The target is a thioredoxin family protein from an Anaerolineae bacterium.

Target sequence: MRIKVFGVGCAACRRMVADVQRILEKNGWTHLEVEYIQDVERIMEYHVMSTPALVIDDQVVMVGYRGPSKIEQAIRDSLQNLS

Starting nanobody, numbered sequentially rather than by an antibody scheme: QVQLVESGGGLVQAGGSLRLSCAVSGRTSGNYLAGWFRQAPGKEREFVAGILVPKDKTYVADSAKGRFTISRDNAKNSVYLQMDSLKPEDTALYYCAASLLRKSDGGYYEIDTYYWGQGTQVTVSS

The two are predicted to dock like this:
Amino acid sequence: MRIKVFGVGCAACRRMVADVQRILEKNGWTHLEVEYIQDVERIMEYHVMSTPALVIDDQVVMVGYRGPSKIEQAIRDSLQNLS
Amino acid sequence: QVQLVESGGGLVQAGGSLRLSCAVSGRTSGNYLAGWFRQAPGKEREFVAGILVPKDKTYVADSAKGRFTISRDNAKNSVYLQMDSLKPEDTALYYCAASLLRKSDGGYYEIDTYYWGQGTQVTVSS
Repeated sequence: MRIKVFGVGCAACRRMVADVQRILEKNGWTHLEVEYIQDVERIMEYHVMSTPALVIDDQVVMVGYRGPSKIEQAIRDSLQNLS
Repeated sequence: QVQLVESGGGLVQAGGSLRLSCAVSGRTSGNYLAGWFRQAPGKEREFVAGILVPKDKTYVADSAKGRFTISRDNAKNSVYLQMDSLKPEDTALYYCAASLLRKSDGGYYEIDTYYWGQGTQVTVSS
């Protein structure tokens, strides 16, 4: 499972990255890492023009910062799909 | 500041065509991302098409591929969305958007600032 955050260094973008990292540590998913991507051409390949955005396994699962519990649910849902 | 002025919306029969225009004025510093989003009643706003300026690399949502084309006119500093083979499900408020780009220390371009138009209504009757 690959987790990416698309962002431009804004407060909401940095908060999303921090929330993902905390969620991974809290749940013992320390083998997972988050990649922070700022390059517009990479971001636009996912048809995203707004940041932050959360992408898991090449699927956009969230656009805009929506808080840590929604972020955690998105990660959990993606882990279930791997089973 | 950047201003976006939209035009070209209206009522059209299914199978018809419309051309949306977005005039981009103000300081753009040469490199920007421009595009179109739409929002239908009861649905989330979705990406339709985008273009990198001046490189002219384009991006089109799967729902619009083969029917919609994004282009620009450098002389008029305008971005166009040609919509062909329109369907009732294309009915939405269409927004022009622009993102100013900043060159990073790593040599790539990043989204810096967003601007949105007021939107133009497209209604496709059956």

All structures and binding outcomes here are computed predictions, with no measured affinities behind them.

## Step 1: Y59->N

Y59->N, in the binder's CDR2, ranks lower than the starting design. The substitution trades an aromatic ring for a short polar amide, but neither version settles into a reliable position on the target, so no contact can explain the drop. The starting design remains the current lead.

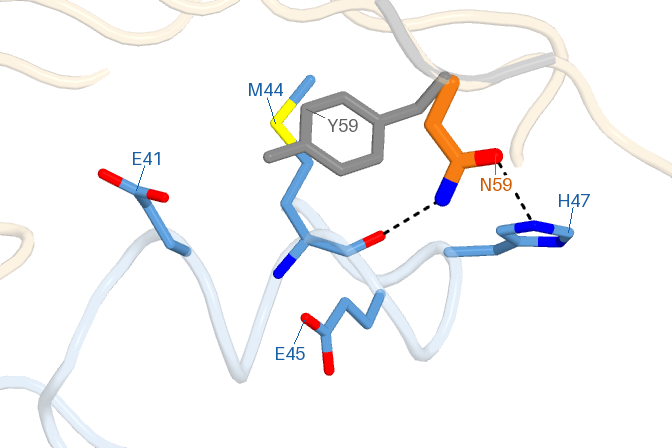
Y59->N near target E41, M44, E45 and H47, with the old side chain in gray, the new one in orange and target residues in blue. Throughout, dashed lines are the polar contacts of just the one model drawn; the description keeps to bonds found in a majority of the models.

## Step 2: I111->F

I111->F, in CDR3, is predicted to stabilize the complex greatly. With isoleucine there is no well-defined binding mode, whereas phenylalanine nestles among target V8, V40, I43, M44, M49 and T51. This patch is mostly hydrophobic, and the broad, flat ring probably fills it well enough to anchor the nanobody. The variant becomes the current lead.

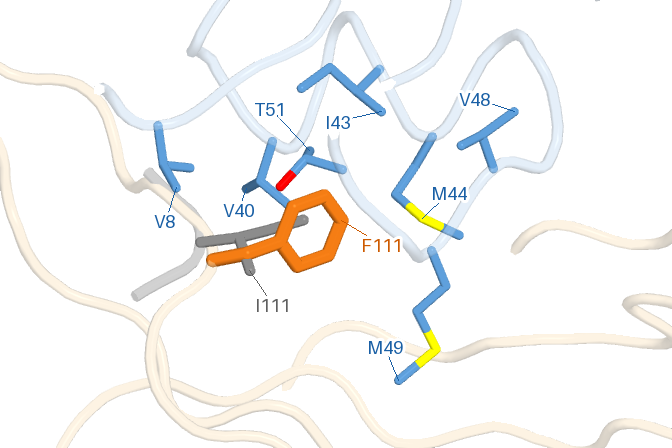
I111->F among target V8, V40, I43, M44, V48, M49 and T51.

## Step 3: Y59->L

With Y59->L, the design scores far below the current lead. Binder Y59 now rests against M44 and E45 on a target helix, and with leucine in its place the model no longer docks the binder with confidence. Hydrophobicity alone seems insufficient here, perhaps because a branched side chain cannot cover the helix as a ring does. Y59 stays.

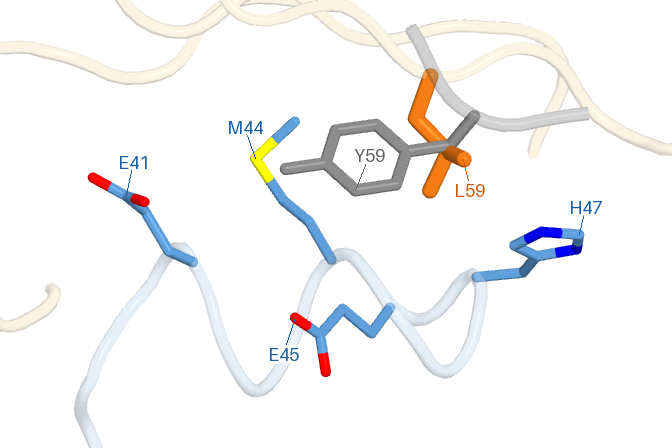
Y59->L beside target E41, M44, E45 and H47.

## Step 4: Y109->N

Y109->N, in CDR3, is expected to give a much weaker binder. Binder Y109 forms a backbone-to-backbone hydrogen bond with target V40, while the variant has no dependable pose. Asparagine has the same backbone groups, so that bond does not explain the loss by itself. The tyrosine may help hold the loop in shape, and it is kept.

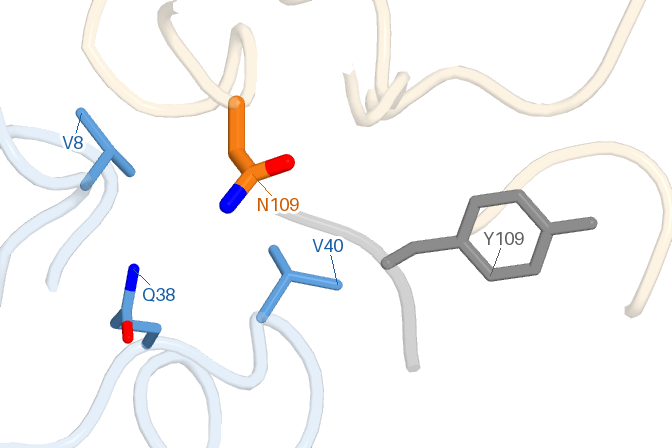
Y109->N, with the variant laid onto the earlier design's pose, near target V8, Q38 and V40.

## Step 5: L101->F

The CDR3 substitution L101->F is predicted to destabilize the complex severely. Binder L101 makes a nonpolar contact with target V40, and with phenylalanine the whole binding mode becomes uncertain. Both side chains are hydrophobic, so the likely trouble is a larger, stiffer group in a space that suits leucine. The current lead keeps L101.

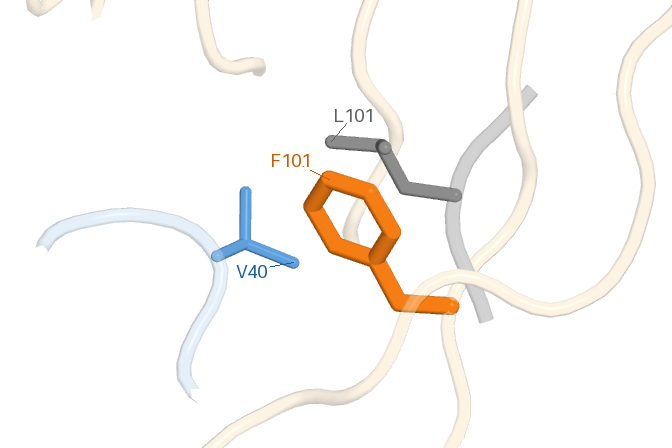
L101->F next to target V40.

## Step 6: Y108->W

Y108->W, also in CDR3, ranks about level with the current lead. The tyrosine lies against target Q38 and D39, while tryptophan touches only D39, and the hydrogen bond from binder E110 to target Q38 disappears. These contacts with Q38 apparently contribute little. The substitution is not carried forward.

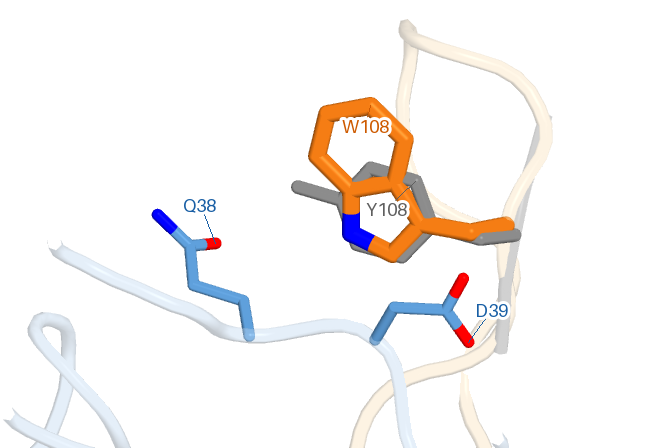
Y108->W beside target Q38 and D39.

## Step 7: L52->W

Making L52->W in CDR2 yields a design that scores below the current lead. Leucine contacts target E41, and tryptophan extends that contact to V40. Meanwhile binder Y59 loses its packing against target E45, and binder E110 loses its hydrogen bond to target Q38. The bulky ring may gain its extra reach by pushing neighbors out of place. L52 is retained.

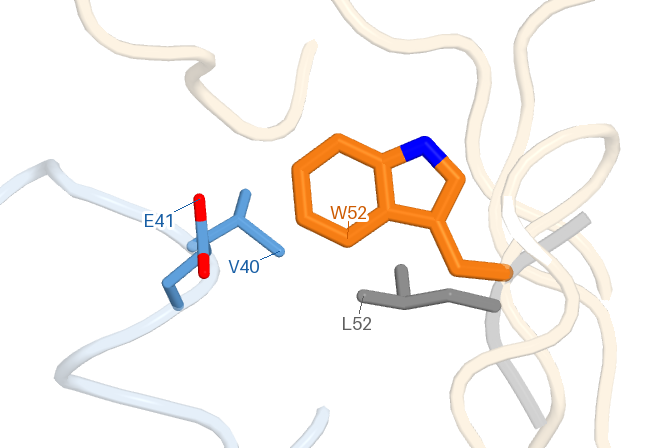
L52->W against target V40 and E41.

## Step 8: Y114->F

Y114->F, in CDR3, leaves the ranking essentially unchanged. Binder Y114 leans on target M49 and hydrogen-bonds to its backbone. Phenylalanine, which lacks the hydroxyl, keeps the packing and gives up the bond. This suggests the bond adds little overall, as is common when water can serve as an alternative partner. The current lead is unchanged.

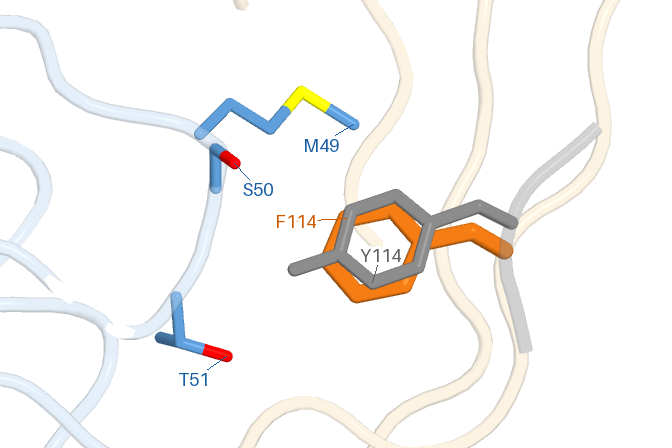
Y114->F near target M49, S50 and T51.

## Step 9: L33->V

L33->V, in CDR1, is expected to make a stronger binder. Valine touches target M44 and M49, just as leucine does. Around it, binder framework residue F47 gains contact with target M49, while binder Y114 loses its packing on that methionine and binder E110 its bond to target Q38. The shorter side chain may let M49 settle closer to the framework. This design, carrying F111 and V33, is now the current lead.

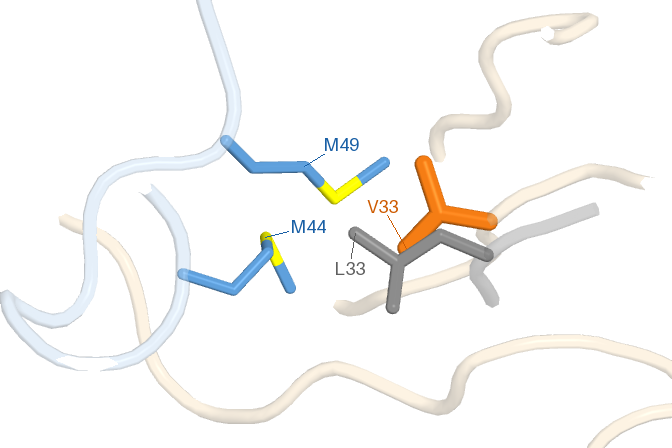
L33->V beside target M44 and M49.

## Step 10: S99->L

S99->L, at the base of CDR3, ranks far lower than the current lead. The serine only grazes target M49, and the leucine variant cannot be placed reliably on the target. A hydrophobic side chain is a natural partner for methionine, but there is probably no room for one this large. S99 stays.

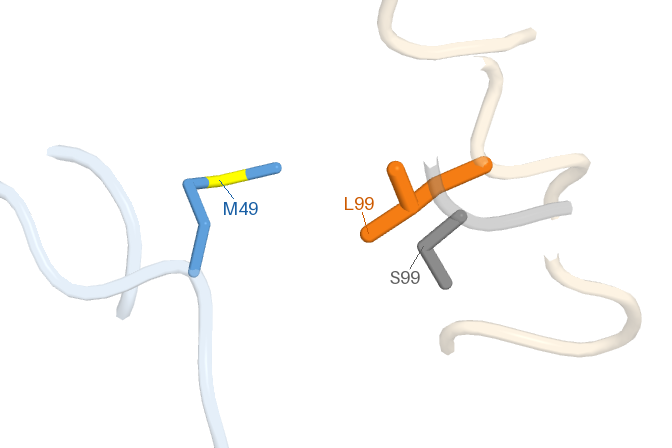
S99->L next to target M49.

## Step 11: Y59->H

Y59->H is predicted to destabilize the complex. Histidine keeps the tyrosine's contacts with target M44 and E45 and adds a hydrogen bond to the M44 backbone. Binder L52 also reaches target M44, but binder F47 and F111 both lose touch with it. A ring seems to preserve the binding mode better than leucine does, yet the new bond apparently cannot repay the lost aromatic packing. Tyrosine is kept.

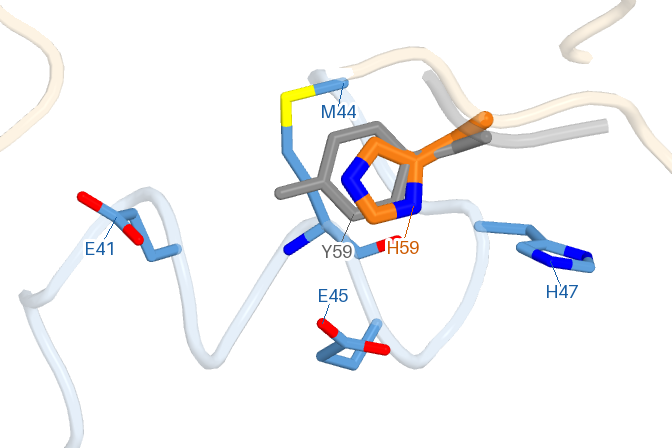
Y59->H with target E41, M44, E45 and H47.

## Step 12: Y114->I

Y114->I scores above the current lead. In that design the tyrosine sits against target S50, whereas isoleucine merely brushes target M49. The gains are elsewhere: binder S99 now packs against M49 and hydrogen-bonds to its backbone, and binder K55 meets target E41.

Lost in exchange are the salt bridge from binder E44 to target R66, the backbone hydrogen bond from binder V60 to target H47, and the contact of binder Y108 with target D39. Removing the ring plausibly lets the nanobody reseat around M49. The current lead now carries F111, V33 and I114.

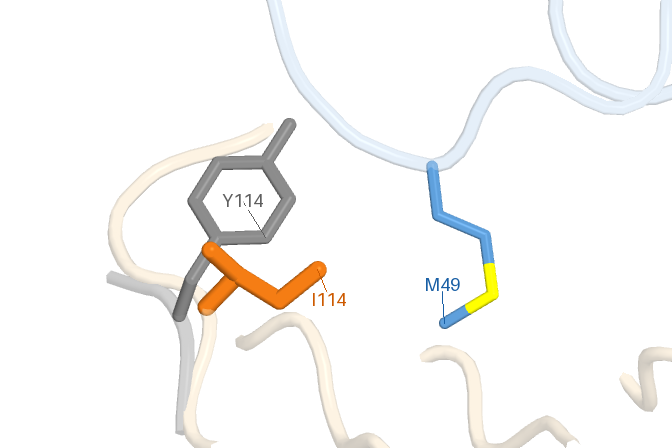
Y114->I near target M49, with the old binder laid onto the new pose.

## Step 13: A34->F

A34->F, in CDR1, is expected to produce a weaker binder. Phenylalanine makes only the same glancing contact with target M49 that alanine does, while binder S99 stops packing on M49 and binder K55 on target E41. The added bulk buys no new interface and may disturb the nearby loops. A34 remains.

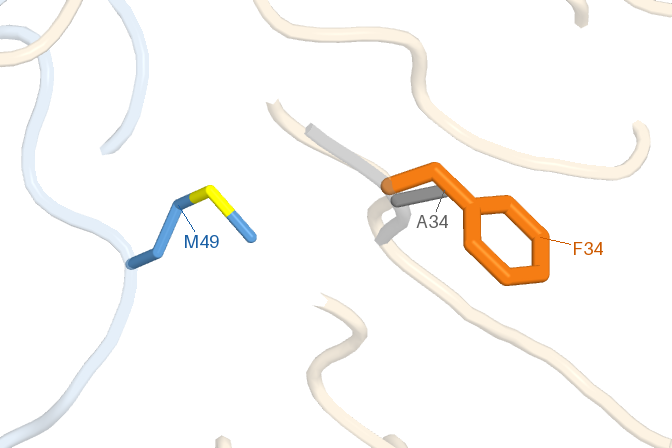
A34->F close to target M49.

## Step 14: I114->E

The design with I114->E ranks lower. Isoleucine's light touch on target M49 gives way to no persistent target contact, and packing is lost between binder F47 and target M44 and between binder S99 and target M49. A charge with no partner probably suits this hydrophobic neighborhood less well than the uncharged side chains tried here. I114 is kept.

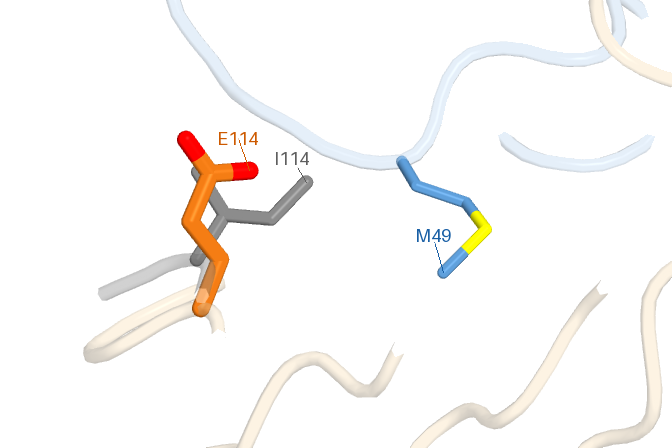
I114->E near target M49.

## Step 15: V33->G

V33->G scores about the same as the current lead. Valine contacts target M44 and M49, but glycine hardly reaches M49, and binder F47 and S99 lose their packing on M44 and M49, respectively. In return, binder L52 picks up target V40 and M44, and binder Y59 hydrogen-bonds to the backbone of target E41. These shifts seem to cancel, and V33 stays.

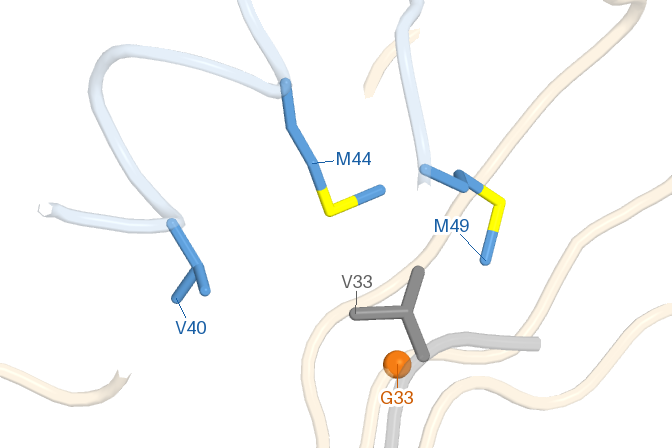
V33->G with target V40, M44 and M49.

## Step 16: Y59->P

Y59->P is predicted to destabilize the complex sharply. Proline keeps the contact with target M44 but not with E45. Binder L52 gains packing on target M44 and binder K57 on target E41, yet binder F47 and F111 come away from M44, as they do with histidine. Proline lacks an aromatic face and a backbone NH, so it may also distort this strand. The substitution is dropped.

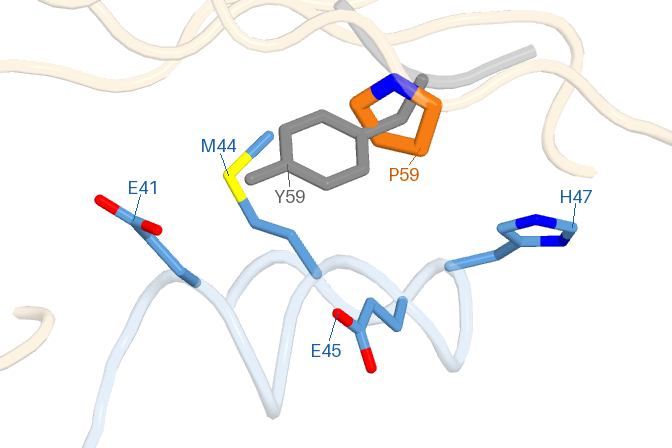
Y59->P beside target E41, M44, E45 and H47.

## The final design

The best design is the one from step 12, combining I111->F, L33->V and Y114->I. It ranks far higher than the start, and its interface is predicted with confidence.

Final sequence: QVQLVESGGGLVQAGGSLRLSCAVSGRTSGNYVAGWFRQAPGKEREFVAGILVPKDKTYVADSAKGRFTISRDNAKNSVYLQMDSLKPEDTALYYCAASLLRKSDGGYYEFDTIYWGQGTQVTVSS

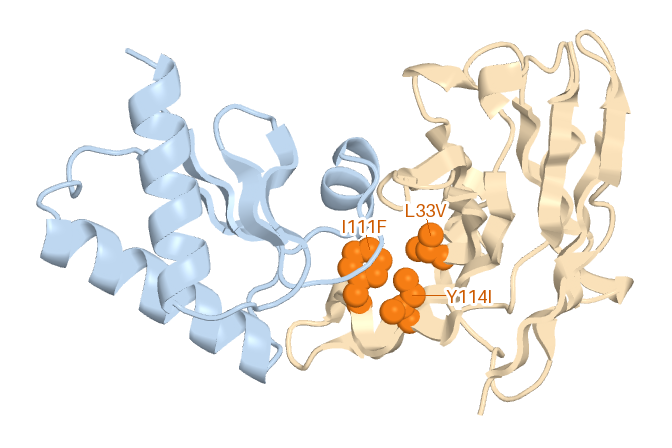
The whole final complex, with the target in pale blue, the binder in pale orange and the side chains that differ from the start as orange spheres.

## What this target wants from a binder

The predictions favor close hydrophobic packing around target V40, M44 and M49. Phenylalanine at binder position 111 brings the largest gain and finally contacts target V40, I43, M44, M49, S50 and T51. Binder V33 and F47 cover both methionines, F37 adds to the cover of M49, and the moderately sized L101 meets target V40.

On the acidic part of the target helix, binder K55 forms a salt bridge with E41, and K57 with E41 and E45, although neither lysine is tested by substitution. Tyrosine is favored at binder position 59, against target M44 and E45, over asparagine, leucine, histidine and proline. It is also favored over asparagine at binder position 109.

Near target M49, the models prefer compact binder side chains: valine or glycine at 33, alanine at 34, serine at 99 and the uncharged isoleucine at 114. They disfavor extra bulk at binder positions 34, 52, 99 and 101, and a negative charge at 114. A new hydrogen bond alone does not assure a better rank, particularly when it comes at the expense of packing around the target's methionines.